Side-chain replacements in an antibody Fv against an MpsC domain protein

The target was a Na+-translocating membrane potential-generating system MpsC domain-containing protein from Bacillales, possibly a single domain of it: MTVSTSKLSQTIKKDLAYLYNRVNQEIYGTGVKKQRIETFDDRVIIFAQHKRVQALHMLSQNFHHLTISVDSALIVEFKSLFKGMIEDALHLKVRTILKDYDPVTEEACTIIYFEE

The starting binder was an antibody Fv: VH: QVQLVESGGGVVRPGRSLRLSCAASGFTFSDFSMNWVRQAPGKGLEWVAYINHDGYIKYYRDSVKGRFTISRDDSKNTLYLQMNSLRTEDTAVYYCARANQISISSRGTVNIIDVWGLGTTVTVSS VL: DIVMTQSPLSLSVTPGEPASISCRSSQSVVSLTGYNFLDWYLQKPGHSPQLLIYLASKRFSGVPDRFSGSGSGTEYTLKISRVEAEDVGVYYCMQSLHIPYTFGQGTKLEIK

In silico complex, binder last:
Amino acid sequence: MTVSTSKLSQTIKKDLAYLYNRVNQEIYGTGVKKQRIETFDDRVIIFAQHKRVQALHMLSQNFHHLTISVDSALIVEFKSLFKGMIEDALHLKVRTILKDYDPVTEEACTIIYFEE
Amino acid sequence: QVQLVESGGGVVRPGRSLRLSCAASGFTFSDFSMNWVRQAPGKGLEWVAYINHDGYIKYYRDSVKGRFTISRDDSKNTLYLQMNSLRTEDTAVYYCARANQISISSRGTVNIIDVWGLGTTVTVSS
Amino acid sequence: DIVMTQSPLSLSVTPGEPASISCRSSQSVVSLTGYNFLDWYLQKPGHSPQLLIYLASKRFSGVPDRFSGSGSGTEYTLKISRVEAEDVGVYYCMQSLHIPYTFGQGTKLEIK
């Protein structure tokens, strides 16, 4: 049996896109505007755009450090929820998820590392 | 000894609510995902809802979405099912079921339902 | 939803004779890593279900070796090499690959 050659099928891209959007709704209260998924041997990279949490946008002028800290905490929660969803729905072990979000450009990048 | 014991079943009229509880013992409850599975009288098994070990991930069958809420309280080792807007079609024995995650390869896992509770009966009738 | 179809729905067996139960899925229940996400349960009269077989062919702890499972893709079989009185009950297959998890209709096994 040729078990997944470390390259991921088109089906997994659709599944990851769905799960990502669900997590984004839960964490940020919004879905994604654009999304592109690139697959490699043992990892997947997800590019997305989405709005910043509106409350943070309203607070940024007077509470810069607090809003930055909240943005970072949201990324931590996103990674935890997304990892759990991937493992439960796709039955794959996730080694780690790296993620960053730029609230100015509204660009996000997420890298999923699967176990070897 | 691993054990799951359900409670909170009863007879109610359509449109009413019930809250089921499942008391877990004999294992570290917070390490496991949990399910509710039901069985209508004389019928087969039907999966109802799932909650993962940390409680962030919940899934429901379509016929109960928006009416039922699965939750857990790990400090009390208890799984819950809040059932609102009950219908006659919800009449069943409700089982609490533990999912055990097993590693099946370097990359893969499976969740298997390995422990079932005793069941609690819910009857929805006019 | 993945529909699981069992046959036969009822089976009457003389003690000591073999029994075979089929389960067909409406789509593949094979994971990305090539494993069959198909489980078998027995519900004895008046009892909760109990796990017999997982991953199509692996016996759960404490399950007698007269129970065996096989199959792949969309076609699966549970076999009992020599039926005993304690084997009476309803057998269910279940797929756990895709939410919602779905069970077959059940196969009632009786002693003739």

The site centred on a target helix carrying L81, G84, M85 and D88, and the following loop with H91, L92 and K93. Binder residues are marked HC (heavy chain) or LC (light chain), and unmarked residues are the target's. Numbering runs sequentially along each chain, without an antibody scheme. Initially, CDR-H2 faced the helix, CDR-H3 ran along the loop, and the light chain met H91. All structures and changes in binding were computed, with none measured. Each candidate was built on and compared with the best design so far, called the reference.

The first candidate carried HC N111->K, at a CDR-H3 asparagine that only grazed D88. It was predicted to bind more strongly than the start and became the reference. The lysine formed a salt bridge with D88, probably helping because it brought both reach and a complementary charge. Elsewhere, LC L32 gained contact with L8, while HC I57 left L81.

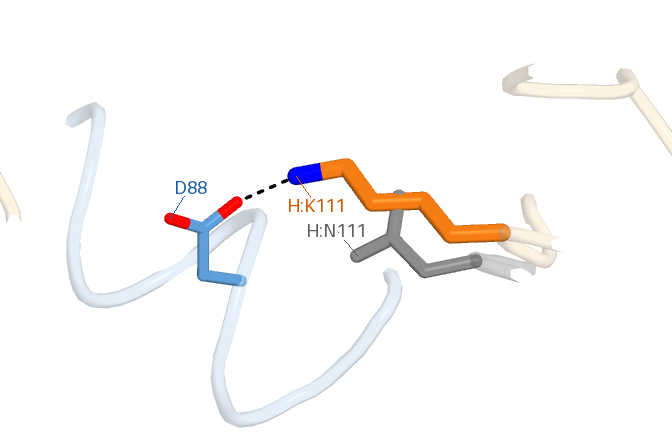
HC N111->K beside D88, with the old side chain gray, the new one orange and the target residue blue. Only one of the repeated predictions is pictured each time, with dashes for its possible hydrogen bonds; the text follows the consensus of the predictions, so the two can differ.

In HC S103->G/LC S96->I, the first serine had hydrogen-bonded to K93 and the second had brushed H91. Predicted affinity worsened. Glycine made no lasting contact, and isoleucine still only skimmed H91. The lost bond or a floppier CDR-H3 could have been responsible, but so could the added light-chain bulk.

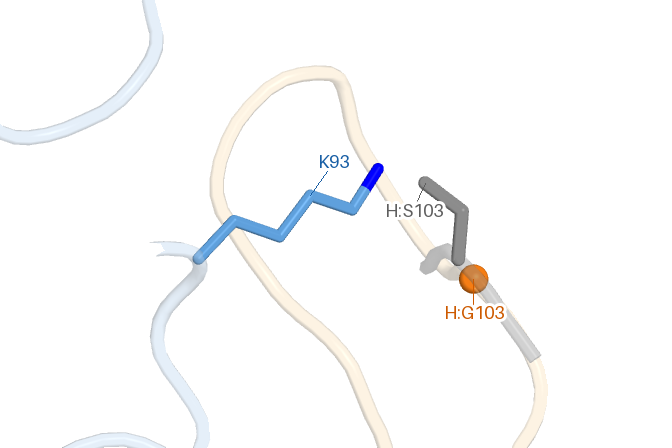
HC S103->G with target K93.

LC F37->A removed a CDR-L1 ring that rested against H91. The binder was computed to underperform the reference by a wide margin and could not be placed reliably on the target. As this was a lone replacement, it suggested that the ring gave H91 support that a methyl group could not.

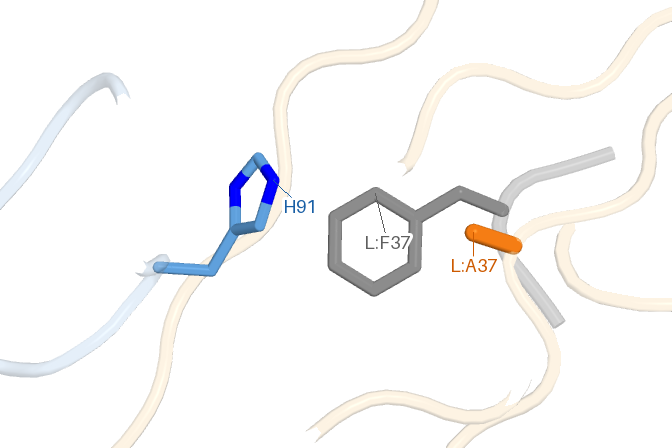
LC F37->A with target H91.

HC S106->I/HC G108->D changed a CDR-H3 serine bonded to the E116 backbone and a glycine lightly touching H91 and K93. With both in place, the modelled binder fell far short of the reference. No dependable complex emerged to explain why. Glycine allows tight turns and close approach, which aspartate may have prevented, though the pair left that untested.

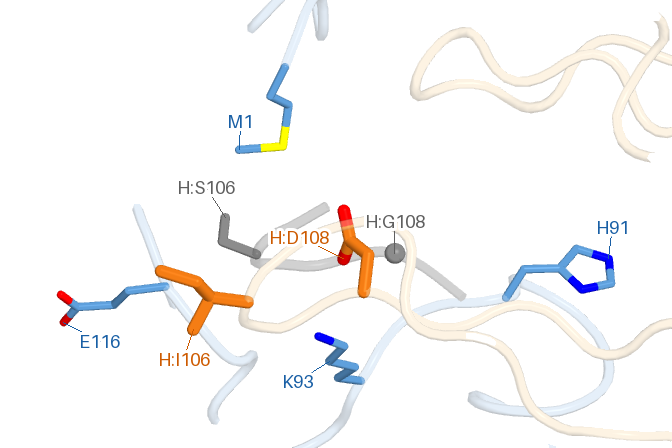
HC S106->I/HC G108->D laid onto the earlier design's pose, with M1, H91, K93 and E116.

HC G108->R/LC L97->W altered the same glycine and a CDR-L3 leucine whose backbone bonded to H91. The pair was predicted to make the binder much less potent, and its position on the target was uncertain. Either large side chain might have crowded the space around H91.

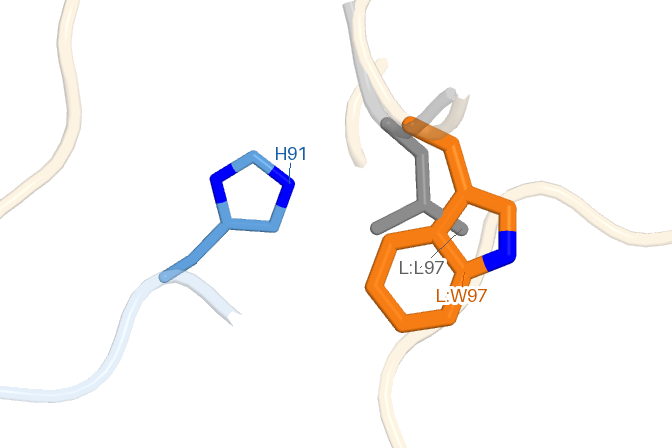
LC L97->W laid onto the earlier design's pose, beside H91.

Next came HC R107->H/LC L32->T/LC T33->W/LC L97->S. The arginine had lain against L92 and bonded to the backbones of K93 and E115. LC L32 had touched L8 and L90, LC T33 had grazed L92, and LC L97 had made its backbone bond to H91. This candidate was predicted to bind far less strongly, with no trustworthy bound arrangement. Trading two leucines for small polar residues may have eroded the light-chain surface, but no single replacement could be blamed.

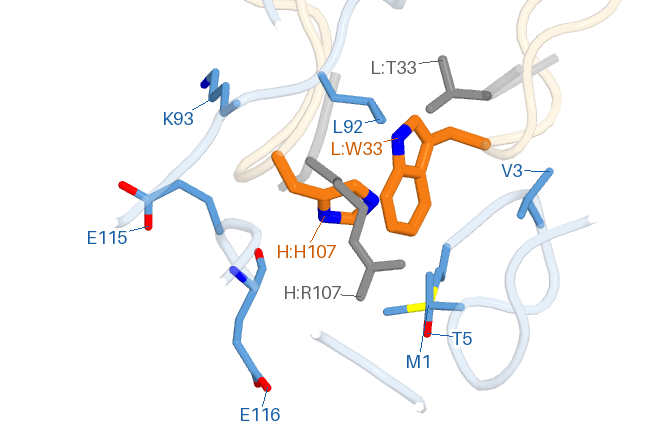
HC R107->H/LC T33->W near V3, L92, K93 and E115.

HC K111->R exchanged the lysine salt-bridged to D88 for another positive residue. Predicted affinity was roughly maintained, so lysine stayed. Arginine kept the bridge, leaned on D88 and bonded to its backbone, while HC I57 lost contact with M85. Either cation apparently suited this spot, and the extra contacts brought no clear net gain.

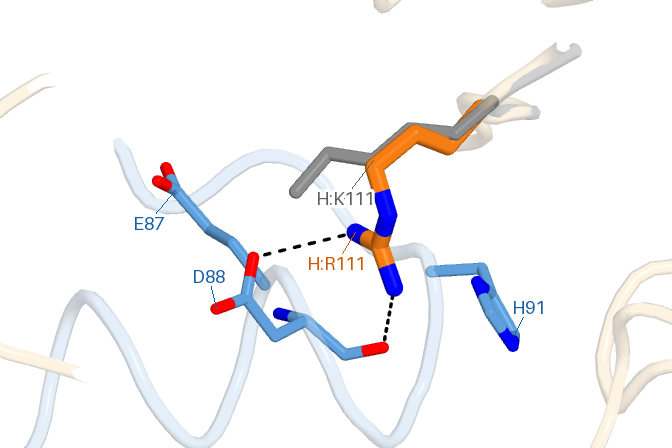
HC K111->R with E87, D88 and H91.

LC F37->E put a carboxylate in place of the ring against H91. In the prediction, the binder greatly underperformed the reference and had no reliable placement. Glutamate can pair with a protonated histidine, but histidine is often neutral, and this one seemed to prefer a broad nonpolar face.

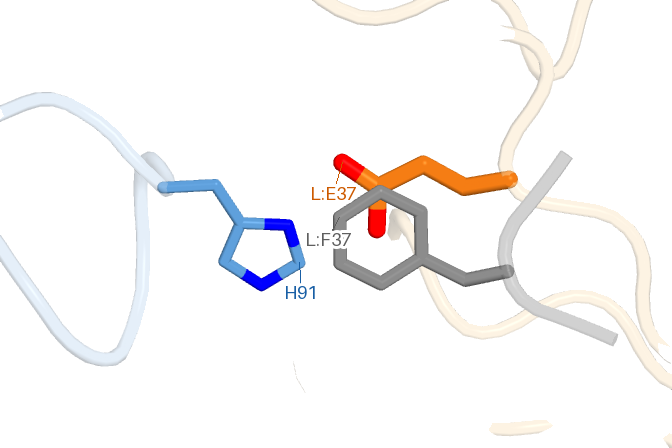
LC F37->E with target H91.

HC Y56->L/HC S105->G/HC S106->H/HC K111->M spanned two loops. The tyrosine had skimmed E77, S80 and L81, the serines had bonded to K93 and E116 respectively, and the lysine had paired with D88. With these in place, the modelled binder appeared to match the reference, which was retained. All four new residues made only glancing contact, so the contacts did not explain the tie. The salt bridge was evidently dispensable in this combination.

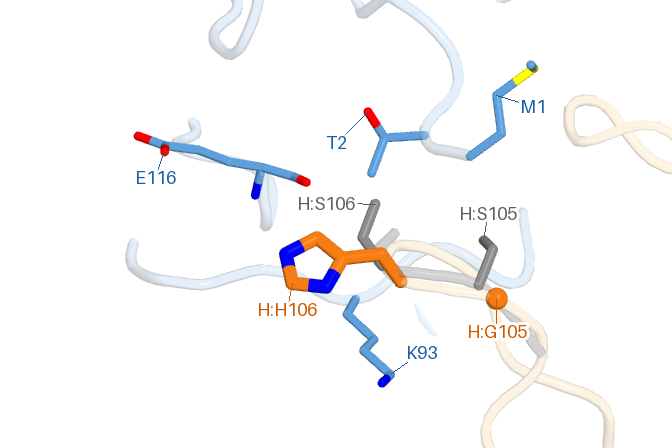
HC S106->H/HC S105->G with M1, T2, K93 and E116.

HC Y50->W/HC Y56->R/HC G108->D/LC L97->P replaced a tyrosine that lay against and hydrogen-bonded to D88, the tyrosine near E77, the glycine beside H91 and K93, and the leucine bonded to H91. The set was expected to leave the binder far less potent, and it gave no convincing complex. Tryptophan lacks tyrosine's hydroxyl and proline lacks a backbone NH, both plausible costs. Once again a large drop accompanied the loss of HC G108, though never in isolation.

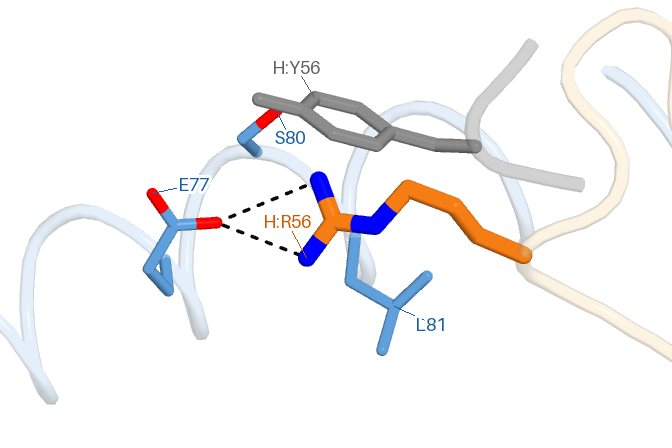
HC Y56->R with E77, S80 and L81.

In HC I57->V/LC I99->F, the first isoleucine had sat on G84 and M85, while the second, in CDR-L3, had no persistent target contact. The candidate was predicted to bind far more strongly, and both replacements entered the reference. Valine still covered G84 and M85, phenylalanine lay against D88, and HC Y56 settled onto E77 and S80. The ring may have filled an empty space while the smaller valine let CDR-H2 sit closer, but their shares could not be separated.

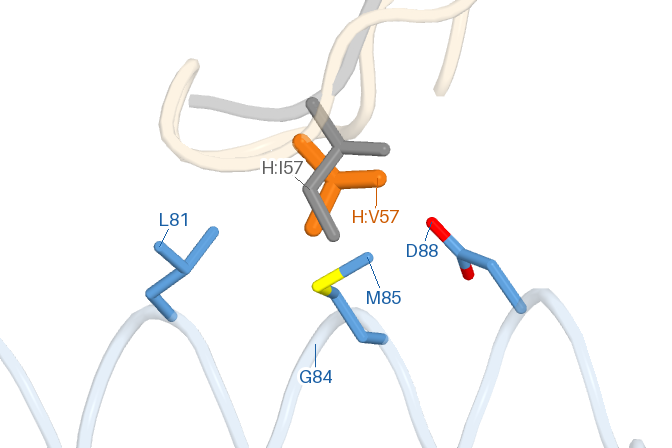
HC I57->V with L81, G84, M85 and D88.

LC G34->N/LC F37->D changed a glycine that grazed M1 and the ring on H91. Computed affinity worsened. Asparagine only brushed T2 and aspartate scarcely reached H91, although HC I109's predecessor in the sequence, HC T109, and LC L97 now pressed against that histidine. Loss of the ring was the likelier cause, given the alanine and glutamate results.

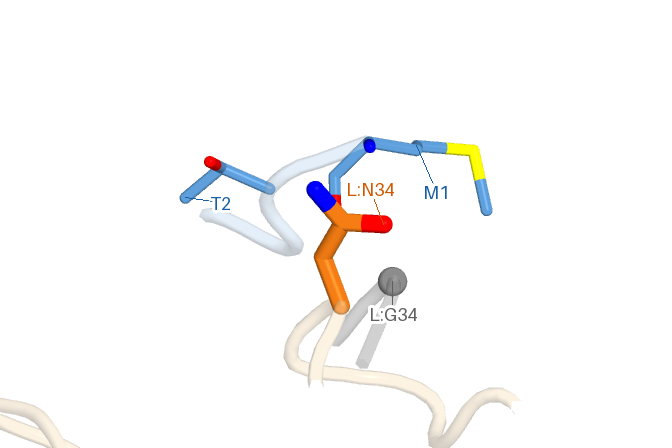
LC G34->N with M1 and T2.

HC R107->F replaced an arginine that, in this reference, bonded to the backbones of D41 and E115 and shared a main-chain hydrogen bond with K93. The binder was predicted to perform like the reference, so arginine remained. Phenylalanine preserved the main-chain bond, while HC S103 and HC S106 lost their bonds to K93. The backbone at this position seemed to matter more than the charge, and those serine bonds did not appear essential.

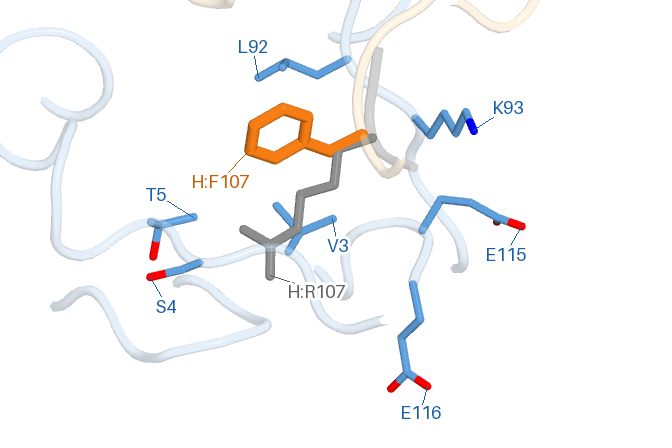
HC R107->F near V3, L92, K93 and E115.

HC V57->F enlarged the residue sitting on G84 and M85. With it in place, the modelled binder underperformed the reference, even though the ring kept both contacts and added L81 and D88. A helix surface at a glycine allows close approach, and the bulky ring may have held CDR-H2 too far out. Touching more residues did not amount to a better fit.

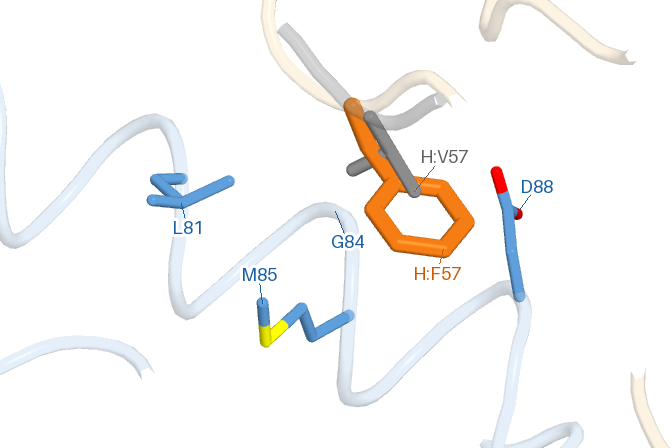
HC V57->F with L81, G84, M85 and D88.

HC N100->P/HC S103->T/HC R107->I/LC S31->N changed the serine bonded to K93, the arginine bonded to D41, K93 and E115, and two residues without lasting target contact. Together they were predicted to make the binder much less potent. Isoleucine kept the main-chain bond and met E115, but threonine only grazed K93, HC S106 lost its bond there, and the new asparagine merely brushed H91. Proline stayed off the target yet might have distorted CDR-H3. The contacts alone hardly explained so large a drop.

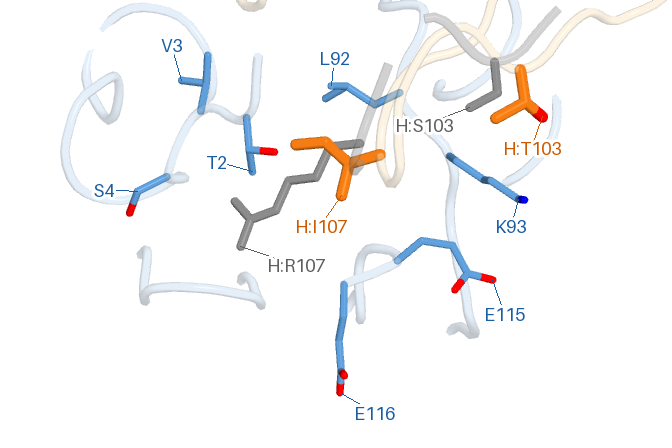
HC R107->I/HC S103->T near L92, K93, E115 and E116.

In HC S105->E/HC R107->H/HC T109->S/LC F99->N, the original heavy-chain residues had all bonded through their backbones to K93 or H91, and the phenylalanine had covered D88. The candidate was predicted to bind less strongly. Histidine and serine kept their main-chain bonds, and histidine also lay along F114, E115 and E116. However, glutamate only skimmed M1 and T2, HC S106 lost its K93 bond, and asparagine left D88 uncovered. This was consistent with a useful role for LC F99, without proving one.

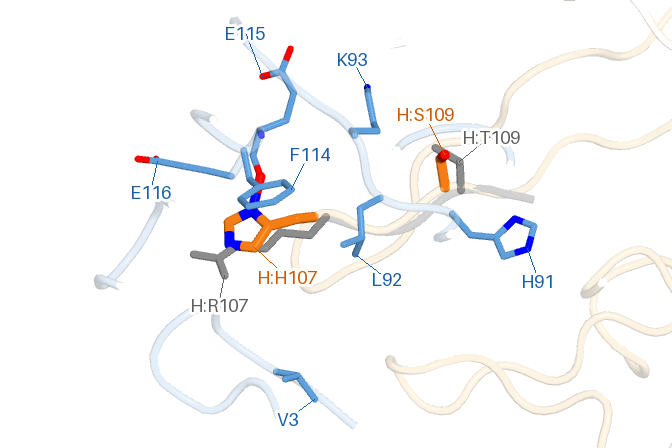
HC R107->H/HC T109->S near H91, K93, F114 and E115.

HC H53->Y/HC R107->L/HC T109->I/LC T33->L involved three loops. The histidine had made no stable contact, and the arginine had bonded to D41, K93 and E115. HC T109 had bonded to the H91 backbone and touched K93, while LC T33 had grazed M1, V3 and L92. Predicted affinity improved, and all four were kept. Tyrosine hydrogen-bonded to K83 and E87. HC L107 met L92 and F114, HC I109 lay across E87, H91, L92 and K93, and both retained their main-chain bonds. LC L33 also closed on L92, although HC S106 lost its K93 bond. Better burial of L92 and the new helix bonds were both plausible contributors.

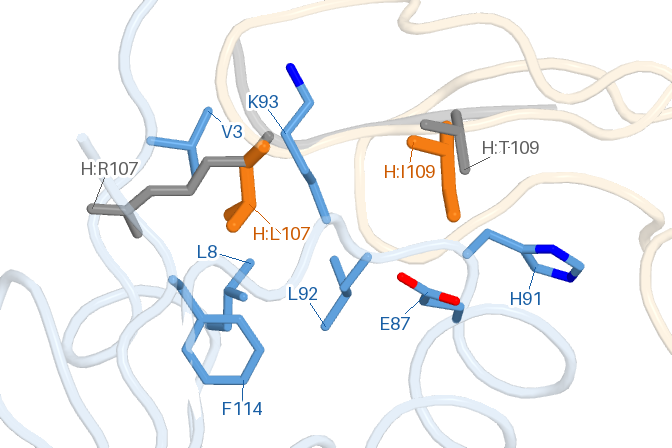
HC R107->L/HC T109->I near E87, H91, L92, K93 and F114.

That candidate was the best overall, with predicted binding far stronger than the start. It carried HC H53->Y/HC I57->V/HC R107->L/HC T109->I/HC N111->K/LC T33->L/LC I99->F.

Its sequence was: VH: QVQLVESGGGVVRPGRSLRLSCAASGFTFSDFSMNWVRQAPGKGLEWVAYINYDGYVKYYRDSVKGRFTISRDDSKNTLYLQMNSLRTEDTAVYYCARANQISISSLGIVKIIDVWGLGTTVTVSS VL: DIVMTQSPLSLSVTPGEPASISCRSSQSVVSLLGYNFLDWYLQKPGHSPQLLIYLASKRFSGVPDRFSGSGSGTEYTLKISRVEAEDVGVYYCMQSLHFPYTFGQGTKLEIK

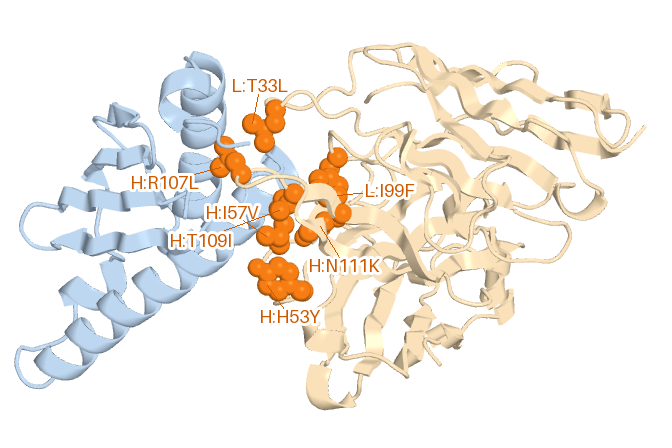
The whole final complex, with the target pale blue, the binder pale orange and side chains that differ from the start as orange spheres.

Along the target helix, the predictions favored surrounding D88 with a positive side chain at HC 111, the tyrosine at HC 50 and a ring at LC 99. They favored a compact hydrophobic residue at HC 57 over G84 and M85. The best design also used tyrosines at HC 53 and HC 56 to reach K83, E87 and E77. Along the target loop, they favored an aromatic face at LC 37 against H91, backbone bonds from HC 107, HC 109 and LC 97, and aliphatic side chains at HC 107, HC 109 and LC 33 around L92. Of the gains, only the lysine was established by a lone replacement.

The clearest things to avoid were a small or acidic residue at LC 37 and a bulky ring at HC 57. On the weaker evidence of combined replacements, the predictions also favored keeping HC G108 and LC L97, and leaving proline out of HC 100.